# Nanobody mutations against an arsenical resistance operon repressor domain protein

Target, an arsenical resistance operon repressor domain protein from Lactobacillaceae: MEQDNDQIIKLAKILADPLRFQALNLIKLGRDETCETPVNPDHPTSLCPTDLSHKMGINKTKLDYHLKVMVDNQIIHKYVHGIHTYYAPNLEGLKPLETWILNYK

Starting binder, a nanobody (VHH) of 117 residues: QVQLQESGGGLVQAGGSLRLSCKASGITSSILRTTWYRQAPGKERELVALIIGSSVTITVDSVKGRFTISRDNVQNTVYLEMNNLKPEDTAVYYCNALSRRSGLEYWGQGTQVTVSS

The predicted pose of the binder on its target:
């Protein structure tokens, strides 16, 4: 079965950005005790961009651009609860890249 | 480098109480989050409660008001206090720890809770 090379290349390009890579790793770990925004009870480990921008030391507008890229490419999930937005990993989002890596050897 | 040991399970009549313990050893300062899961026969494993650090707790609606999660930092132990137990609470209960340092999850062996009618 032929893999979608364009999709694999696109995922690799998205992950190669240092800020997106850092954000994705923090989103995977999720909420910690330093988070100041309310807990989303539907997704209690999900991470509000206000807390994420503070962890990364970048402004929220710059962060939001990178988060949108990852949401649009199904790498992370976006949830709304109250007035806040939260992000969580999408376990299926990197599956094409994982499959390519496992088959490379 | 985190090991988890559950204890406190057993057989109890409906309406009774149990306290489960999840004692952590190894590099316990790296633990970001501890989660209790349960798995009944023929069902998928489900989240029951979690604690982030020592103070932020969440319980699922089906056990809210009956189950309480807490942490003793001196003993490196997370507790699940289960009150007003019902037969549908019968399951193997597992604790899970997420390490901030490694990003890995560690699992205990599970402890059986059986609630008779």
């Amino acid at each position: 079965m032929e893999q979608d090379n364009d999709q694999i290349i696109k995922l690799a390009k998205i992950l190669a950005d240092p800020l997106r890579f850092q954000a994705l790793n923090l989103i995977k770990l999720g909420r910690d005790e330093t988070c100041e925004t309310p807990v989303n009870p539907d997704h209690p480990t999900s991470l509000c961009p206000t807390d994420l921008s503070h962890k990364m030391g970048i402004n929220k507008t710059k962060l939001d651009y990178h988060l949108k890229v990852m949401v649009d490419n199904q790498i992370i999930h976006k949830y709304v609860h109250g007035i806040h937005t939260y992000y969580a990993p999408n376990l299926e989002g990197l599956k094409p890249l994982e499959t390519w890596i496992l088959n490379y050897k | 480098q985190v090991q988890l040991q559950e204890s406190g399970g057993g057989l109890v009549q409906a309406g009774g109480s149990l306290r489960l313990s999840c004692k952590a050893s190894g590099i316990t300062s790296s633990i970001l989050r501890t989660t209790w899961y349960r798995q009944a026969p023929g069902k998928e494993r489900e989240l029951v409660a979690l604690i982030i650090g020592s103070s932020v707790t969440i319980t699922v609606d089906s056990v809210k008001g009956r189950f309480t999660i807490s942490r003793d930092n001196v003993q490196n132990t997370v507790y699940l206090e289960m009150n007003n137990l019902k037969p549908e609470d019968t399951a193997v209960y597992y604790c899970n720890a997420l390490s901030r340092r490694s990003g890995l999850e560690y699992w205990g062996q599970g402890t059986q809770v059986t609630v008779s009618s």

The site on the target consists of K28 and L29, in a helix, and the loop residues G30, R31, D32, E33, V39, P41, P44 and T45. It combines a charged stretch and exposed backbone with nonpolar surface from leucine, valine and proline. The nanobody meets it with all three CDRs and is numbered sequentially, not by an antibody scheme.

Each trial mutates the best design so far, called the template, and is compared with it. The structures and binding effects may be plausible, but all are computed, not measured.

## The CDR2 and CDR3 contacts

Trial 1 makes the mutation I52->Y in the binder's CDR2, where the isoleucine rests against target R31 and D32. This likely makes the binder neither tighter nor looser, so the template stays. The tyrosine meets the same residues, and binder R33 gains a hydrogen bond to the backbone of target R31. The ring appears to fit without adding much.

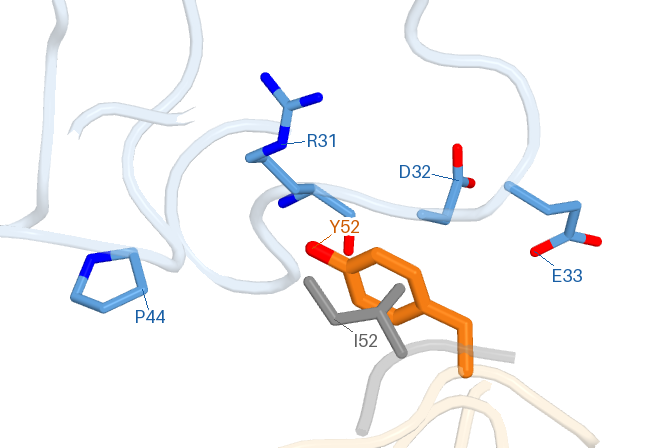
I52->Y beside target R31, D32, E33 and P44, with the old side chain in gray, the new one in orange and the target's residues in blue. Throughout, dashed lines are the polar contacts of just the one model drawn; the discussion ignores those that don't recur across predictions.

Trial 2 tests L98->F in CDR3, replacing a leucine that lies against target L29. With the mutation in place, the binder is predicted to hold the target about equally well, and the template is unchanged. Phenylalanine keeps the L29 contact and finds no new partner, so its extra bulk seems to offer nothing.

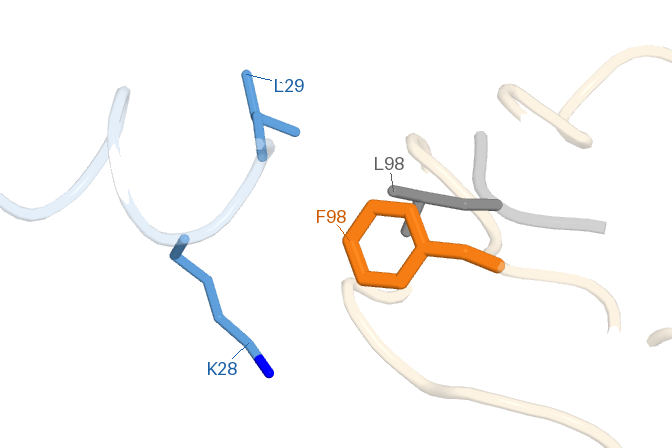
L98->F near target K28 and L29.

Trial 3 introduces I58->W in CDR2, where the isoleucine touches target V39 and P44. The variant is predicted to associate with the target more readily, and it becomes the template. The tryptophan lies against P41 and P44 and forms a hydrogen bond to the P41 backbone. Proline rings pair well with aromatic faces, and the indole NH can donate to a carbonyl, so both features may contribute.

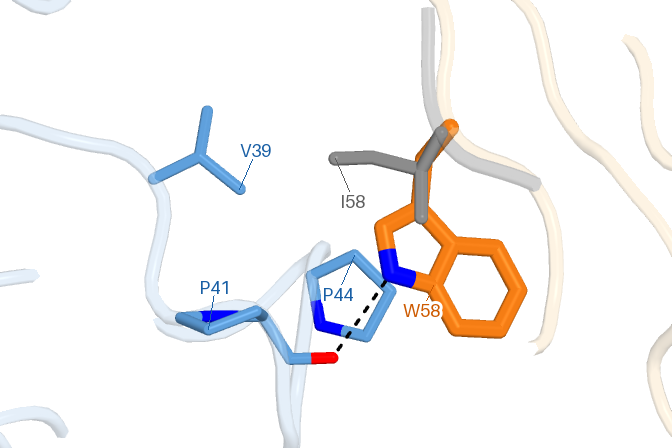
I58->W among target V39, P41 and P44.

Trial 4 repeats I52->Y, now with W58 present and the isoleucine still against target R31 and D32. The mutation is modelled as roughly affinity-neutral and is not kept. This time the tyrosine hydrogen-bonds to R31 and touches R31, D32 and E33, while binder R33 again reaches the R31 backbone. New polar contacts may only repay the cost of displacing water from these groups.

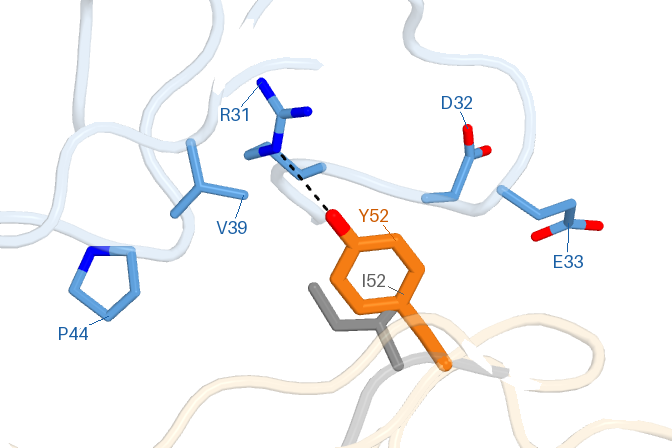
I52->Y with target R31, D32, E33, V39 and P44.

Trial 5 returns to L98->F on the W58 template, again replacing the leucine next to target L29. Were the binder to take it on, the expected result would be a loss of binding, so L98 stays. The phenylalanine still meets L29 and binder R33 gains its bond to the target R31 backbone, but binder W58 loses contact with target P44. The ring may shift the binder in a way that matters once tryptophan occupies position 58.

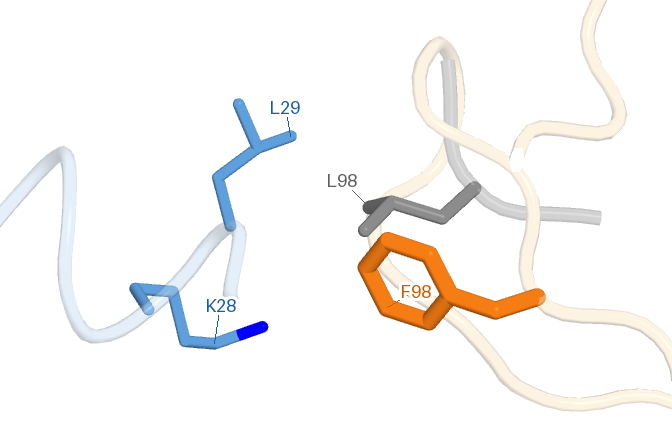
L98->F on the W58 template, beside target K28 and L29.

## The CDR1 arginine and the neighbouring loops

Trial 6 makes R33->Y in CDR1, where the arginine hydrogen-bonds to the backbone of target L29 and leans on T45. The predicted call is far worse, and the template stands. The variant cannot be placed reliably on the target, so its contacts are unknown. A rigid ring probably cannot reproduce the way arginine's long, flexible side chain delivers hydrogen-bond donors to the backbone.

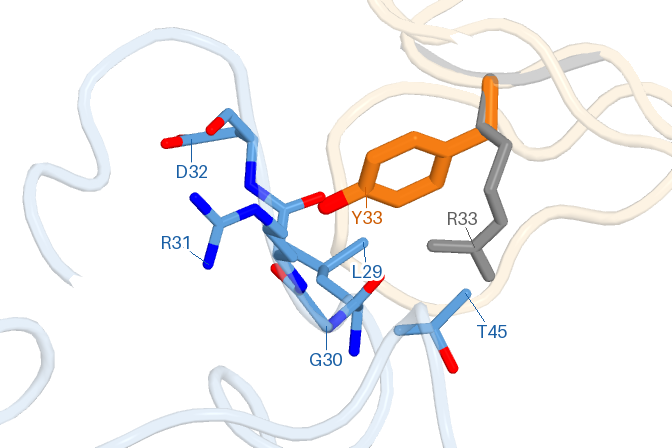
R33->Y laid onto the earlier design's pose, with target L29, G30, R31, D32 and T45.

Trial 7 combines L50->F in CDR2 with R100->I in CDR3. In the template, L50 touches target P44 and R100 forms a salt bridge with target E33. Together the mutations likely make a looser binder, and neither is kept. F50 contacts P44 and T45, I100 only grazes L29, and binder R33 adds the bond to the target R31 backbone. The lost salt bridge or the bulkier ring could be responsible, and this trial cannot separate them.

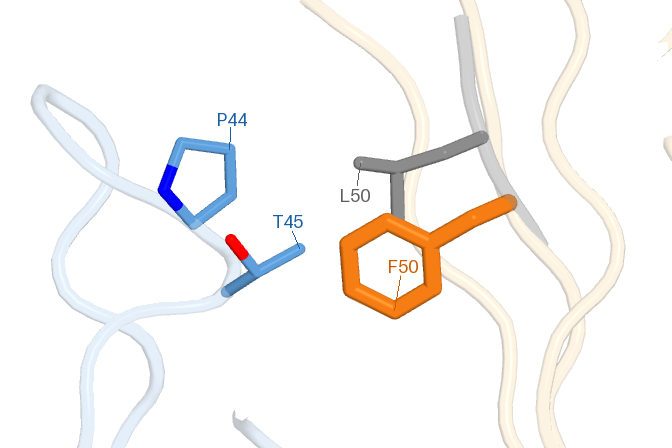
L50->F next to target P44 and T45.

Trial 8 tests R33->N, exchanging the arginine that engages the target L29 backbone and T45 for a small amide. The binder is then predicted to hold the target far less well, and R33 stays. No dependable binding arrangement emerges. Asparagine can donate hydrogen bonds but is short and uncharged, so, taken with the tyrosine result, the position seems to need arginine's reach, its charge or both.

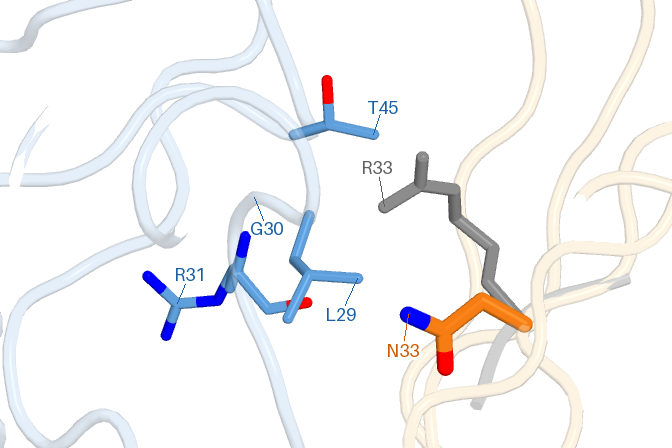
R33->N superimposed on the earlier design's pose, near target L29, G30, R31 and T45.

Trial 9 makes R100->N alone, at the CDR3 arginine paired with target E33. The variant is expected to associate about as readily as the template, which is retained. N100 just brushes target L29, and the backbone of binder S54 picks up a hydrogen bond to E33. The salt bridge therefore looks dispensable, perhaps because the new bond compensates. That casts some suspicion on F50 in trial 7, although isoleucine at 100 need not behave like asparagine.

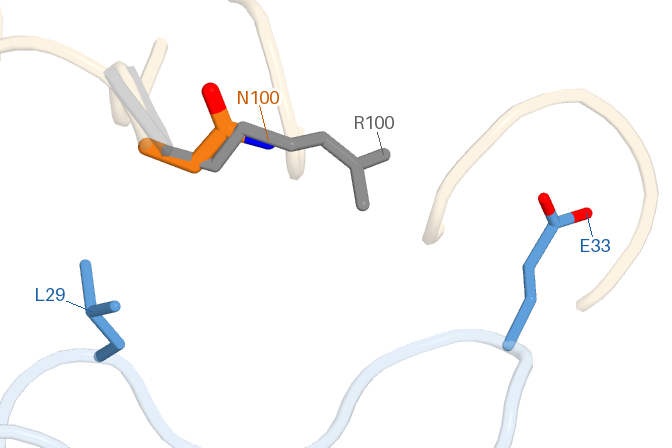
R100->N with target L29 and E33.

## The proline-bearing loop and the contacts around it

Trial 10 introduces W58->L, replacing the tryptophan that covers target P41 and P44 and hydrogen-bonds to the P41 backbone. The mutation is modelled as affinity-reducing and is dropped. Leucine touches both prolines but has no side-chain donor and less surface to offer. As with the original isoleucine, nonpolar character alone appears insufficient to match tryptophan.

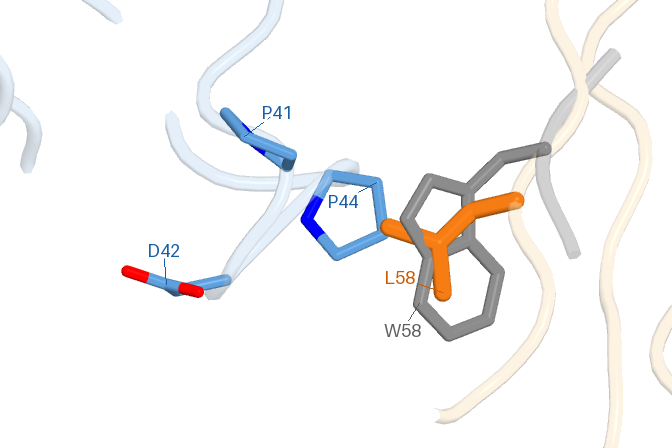
W58->L beside target P41, D42 and P44.

Trial 11 pairs R33->Y with I52->L. The arginine contacts the target L29 backbone and T45, and the isoleucine contacts target R31 and D32. Adopting both would bring a large predicted loss of binding, so the template holds. The complex is too uncertain to read contacts from. R33->Y alone has a similar effect, so little can be learned about leucine at 52.

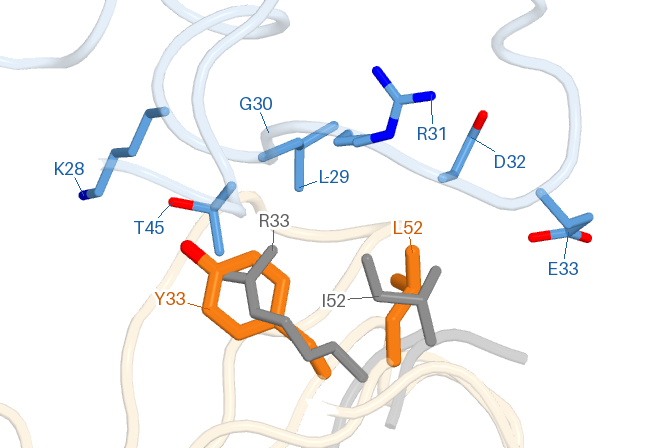
R33->Y and I52->L with target K28 through E33 and T45.

Trial 12 combines W58->L with S99->E in CDR3. The tryptophan lies over target P41 and P44 and bonds to the P41 backbone, while the serine makes only slight contact with target L29. The computed verdict is worse, and neither mutation is carried forward. L58 touches V39 and P44 without the hydrogen bond, and E99 remains at the fringe of L29. Given trial 10, losing the tryptophan is explanation enough, and the glutamate shows no sign of making up for it.

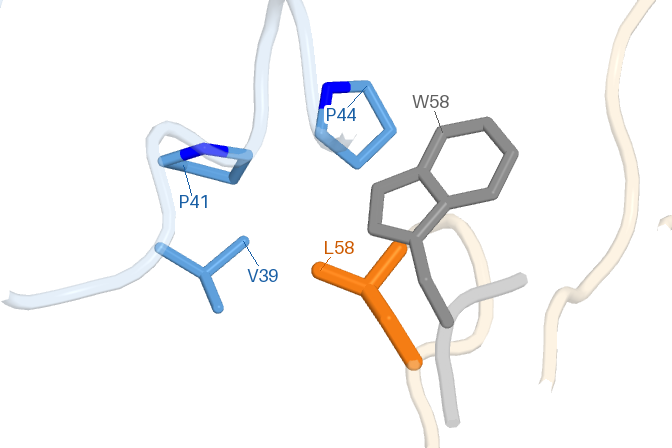
W58->L among target V39, P41 and P44.

Trial 13 makes R33->Y together with L50->I, changing the arginine at the target L29 backbone and T45 and the leucine against target P44. The pair likely makes a much looser binder and is discarded. As in every variant lacking R33, the binder has no trustworthy position on the target. That probably masks any effect of isoleucine at 50.

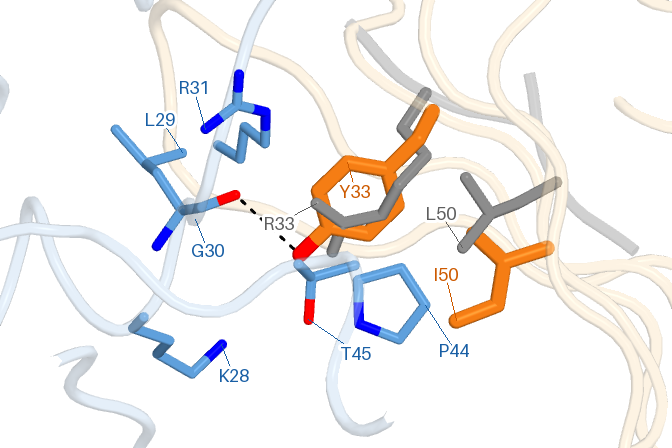
R33->Y and L50->I with target K28 through R31, P44 and T45.

Trial 14 tests L50->M alone, at the CDR2 leucine touching target P44. With it in place, the binder is predicted to hold the target better, and this variant becomes the template. Methionine keeps P44 and extends to V39, and its flexible, unbranched chain may follow this surface more closely than leucine or phenylalanine. Binder R33 also bonds to the target R31 backbone, but that bond appears in neutral and unfavorable variants too, so it is a weak explanation.

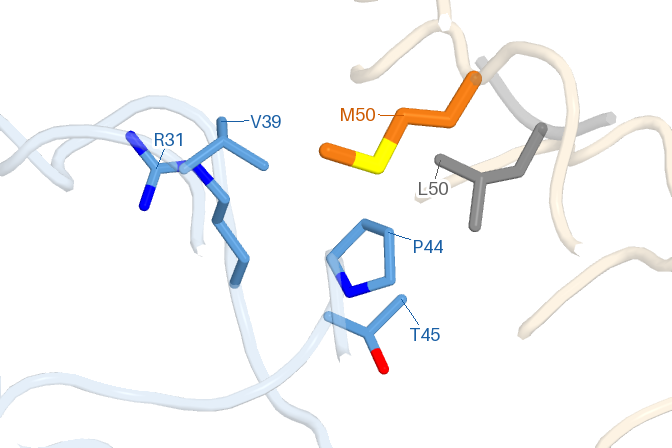
L50->M near target R31, V39, P44 and T45.

## The charged stretch, L29 and the CDR2 edge

Trial 15 combines I52->Y with L98->I. In the current template, I52 touches target R31, D32 and E33, and L98 touches target L29. The variant is expected to associate more readily, and both mutations enter the template. Y52 keeps those neighbours and adds a hydrogen bond to R31, while I98 stays against L29. Tyrosine alone is neutral on earlier templates, so the gain could come from the isoleucine's shape, from tyrosine working alongside M50, or from the combination.

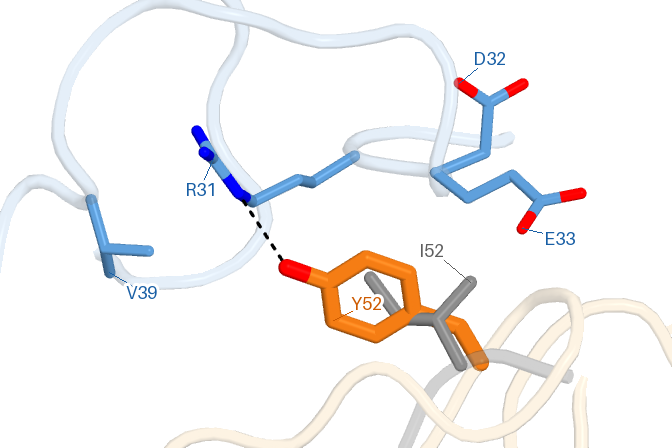
I52->Y beside target R31, D32, E33 and V39.

Trial 16 makes G53->K in CDR2, where the glycine barely reaches target E33. The mutation is modelled as affinity-reducing, and G53 stays. Despite its opposite charge, the lysine also only skims E33. Binder S54 comes against E33, but binder Y52 loses its hydrogen bond to target R31. Glycine may permit a loop shape that positions the tyrosine and that a lysine disturbs.

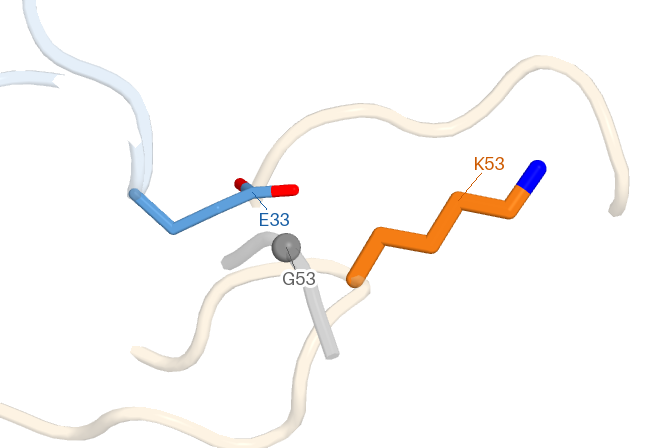
G53->K near target E33.

Trial 17 introduces W58->S. In this template the tryptophan spans target V39, P41 and P44, without its earlier hydrogen bond. Were the binder to take on the serine, the predicted result would be a large loss of binding, so W58 is retained. S58 hardly reaches V39, and binder M50 loses its own V39 contact. A new salt bridge between binder E105 and target K28 does not appear to compensate. The order of tryptophan, then the aliphatic residues, then serine suggests that broad coverage of this loop is what matters most.

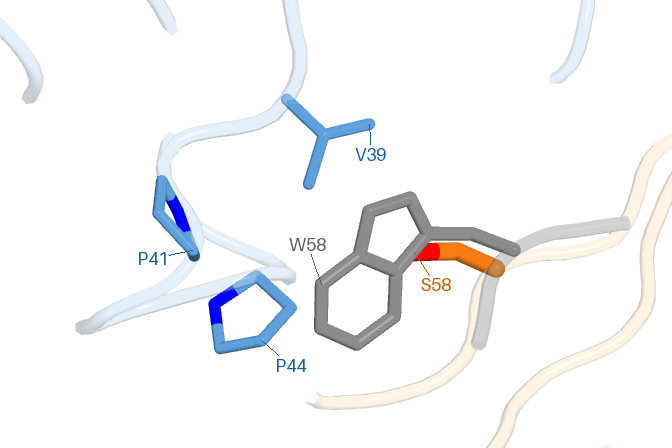
W58->S with target V39, P41 and P44.

## What the target wants from a binder

The best design overall is the one from trial 15, carrying L50->M, I52->Y, I58->W and L98->I. It is predicted to bind far better than the starting nanobody, with a confidently modelled interface.

Final sequence: QVQLQESGGGLVQAGGSLRLSCKASGITSSILRTTWYRQAPGKERELVAMIYGSSVTWTVDSVKGRFTISRDNVQNTVYLEMNNLKPEDTAVYYCNAISRRSGLEYWGQGTQVTVSS

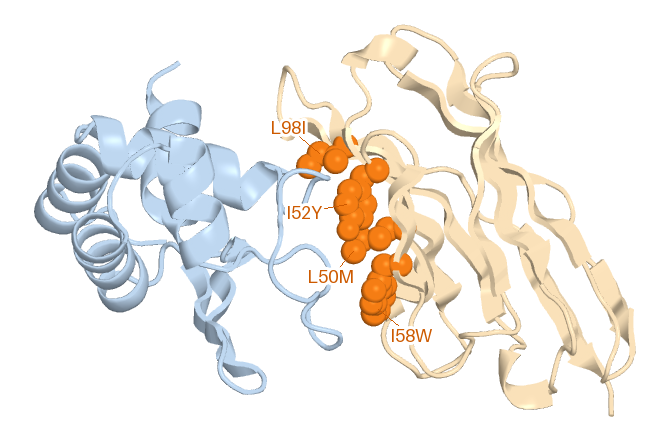
The whole final complex, with the target in pale blue, the binder in pale orange and the side chains that differ from the start as orange spheres.

The predictions favor arginine at binder position 33, where it hydrogen-bonds to the backbone of target L29 and R31 and rests on T45. For the nonpolar surface of target V39, P41 and P44, they favor a broad tryptophan at 58 and a flexible methionine at 50, with framework L47 also touching P44.

Tyrosine at 52, against target R31 through E33, and isoleucine at 98, against target L29, are favored as a pair, with their separate contributions unresolved. Binder L32 contacts target L29 and D32, and the backbone of binder G103 bonds to target K28, though neither position is tested.

The predictions argue against tyrosine or asparagine at 33, smaller residues at 58, lysine in place of G53, and phenylalanine at 98 alongside W58. Charge pairing seems a lower priority, since R100 gives way to asparagine at no clear predicted cost and forms no salt bridge in the final model.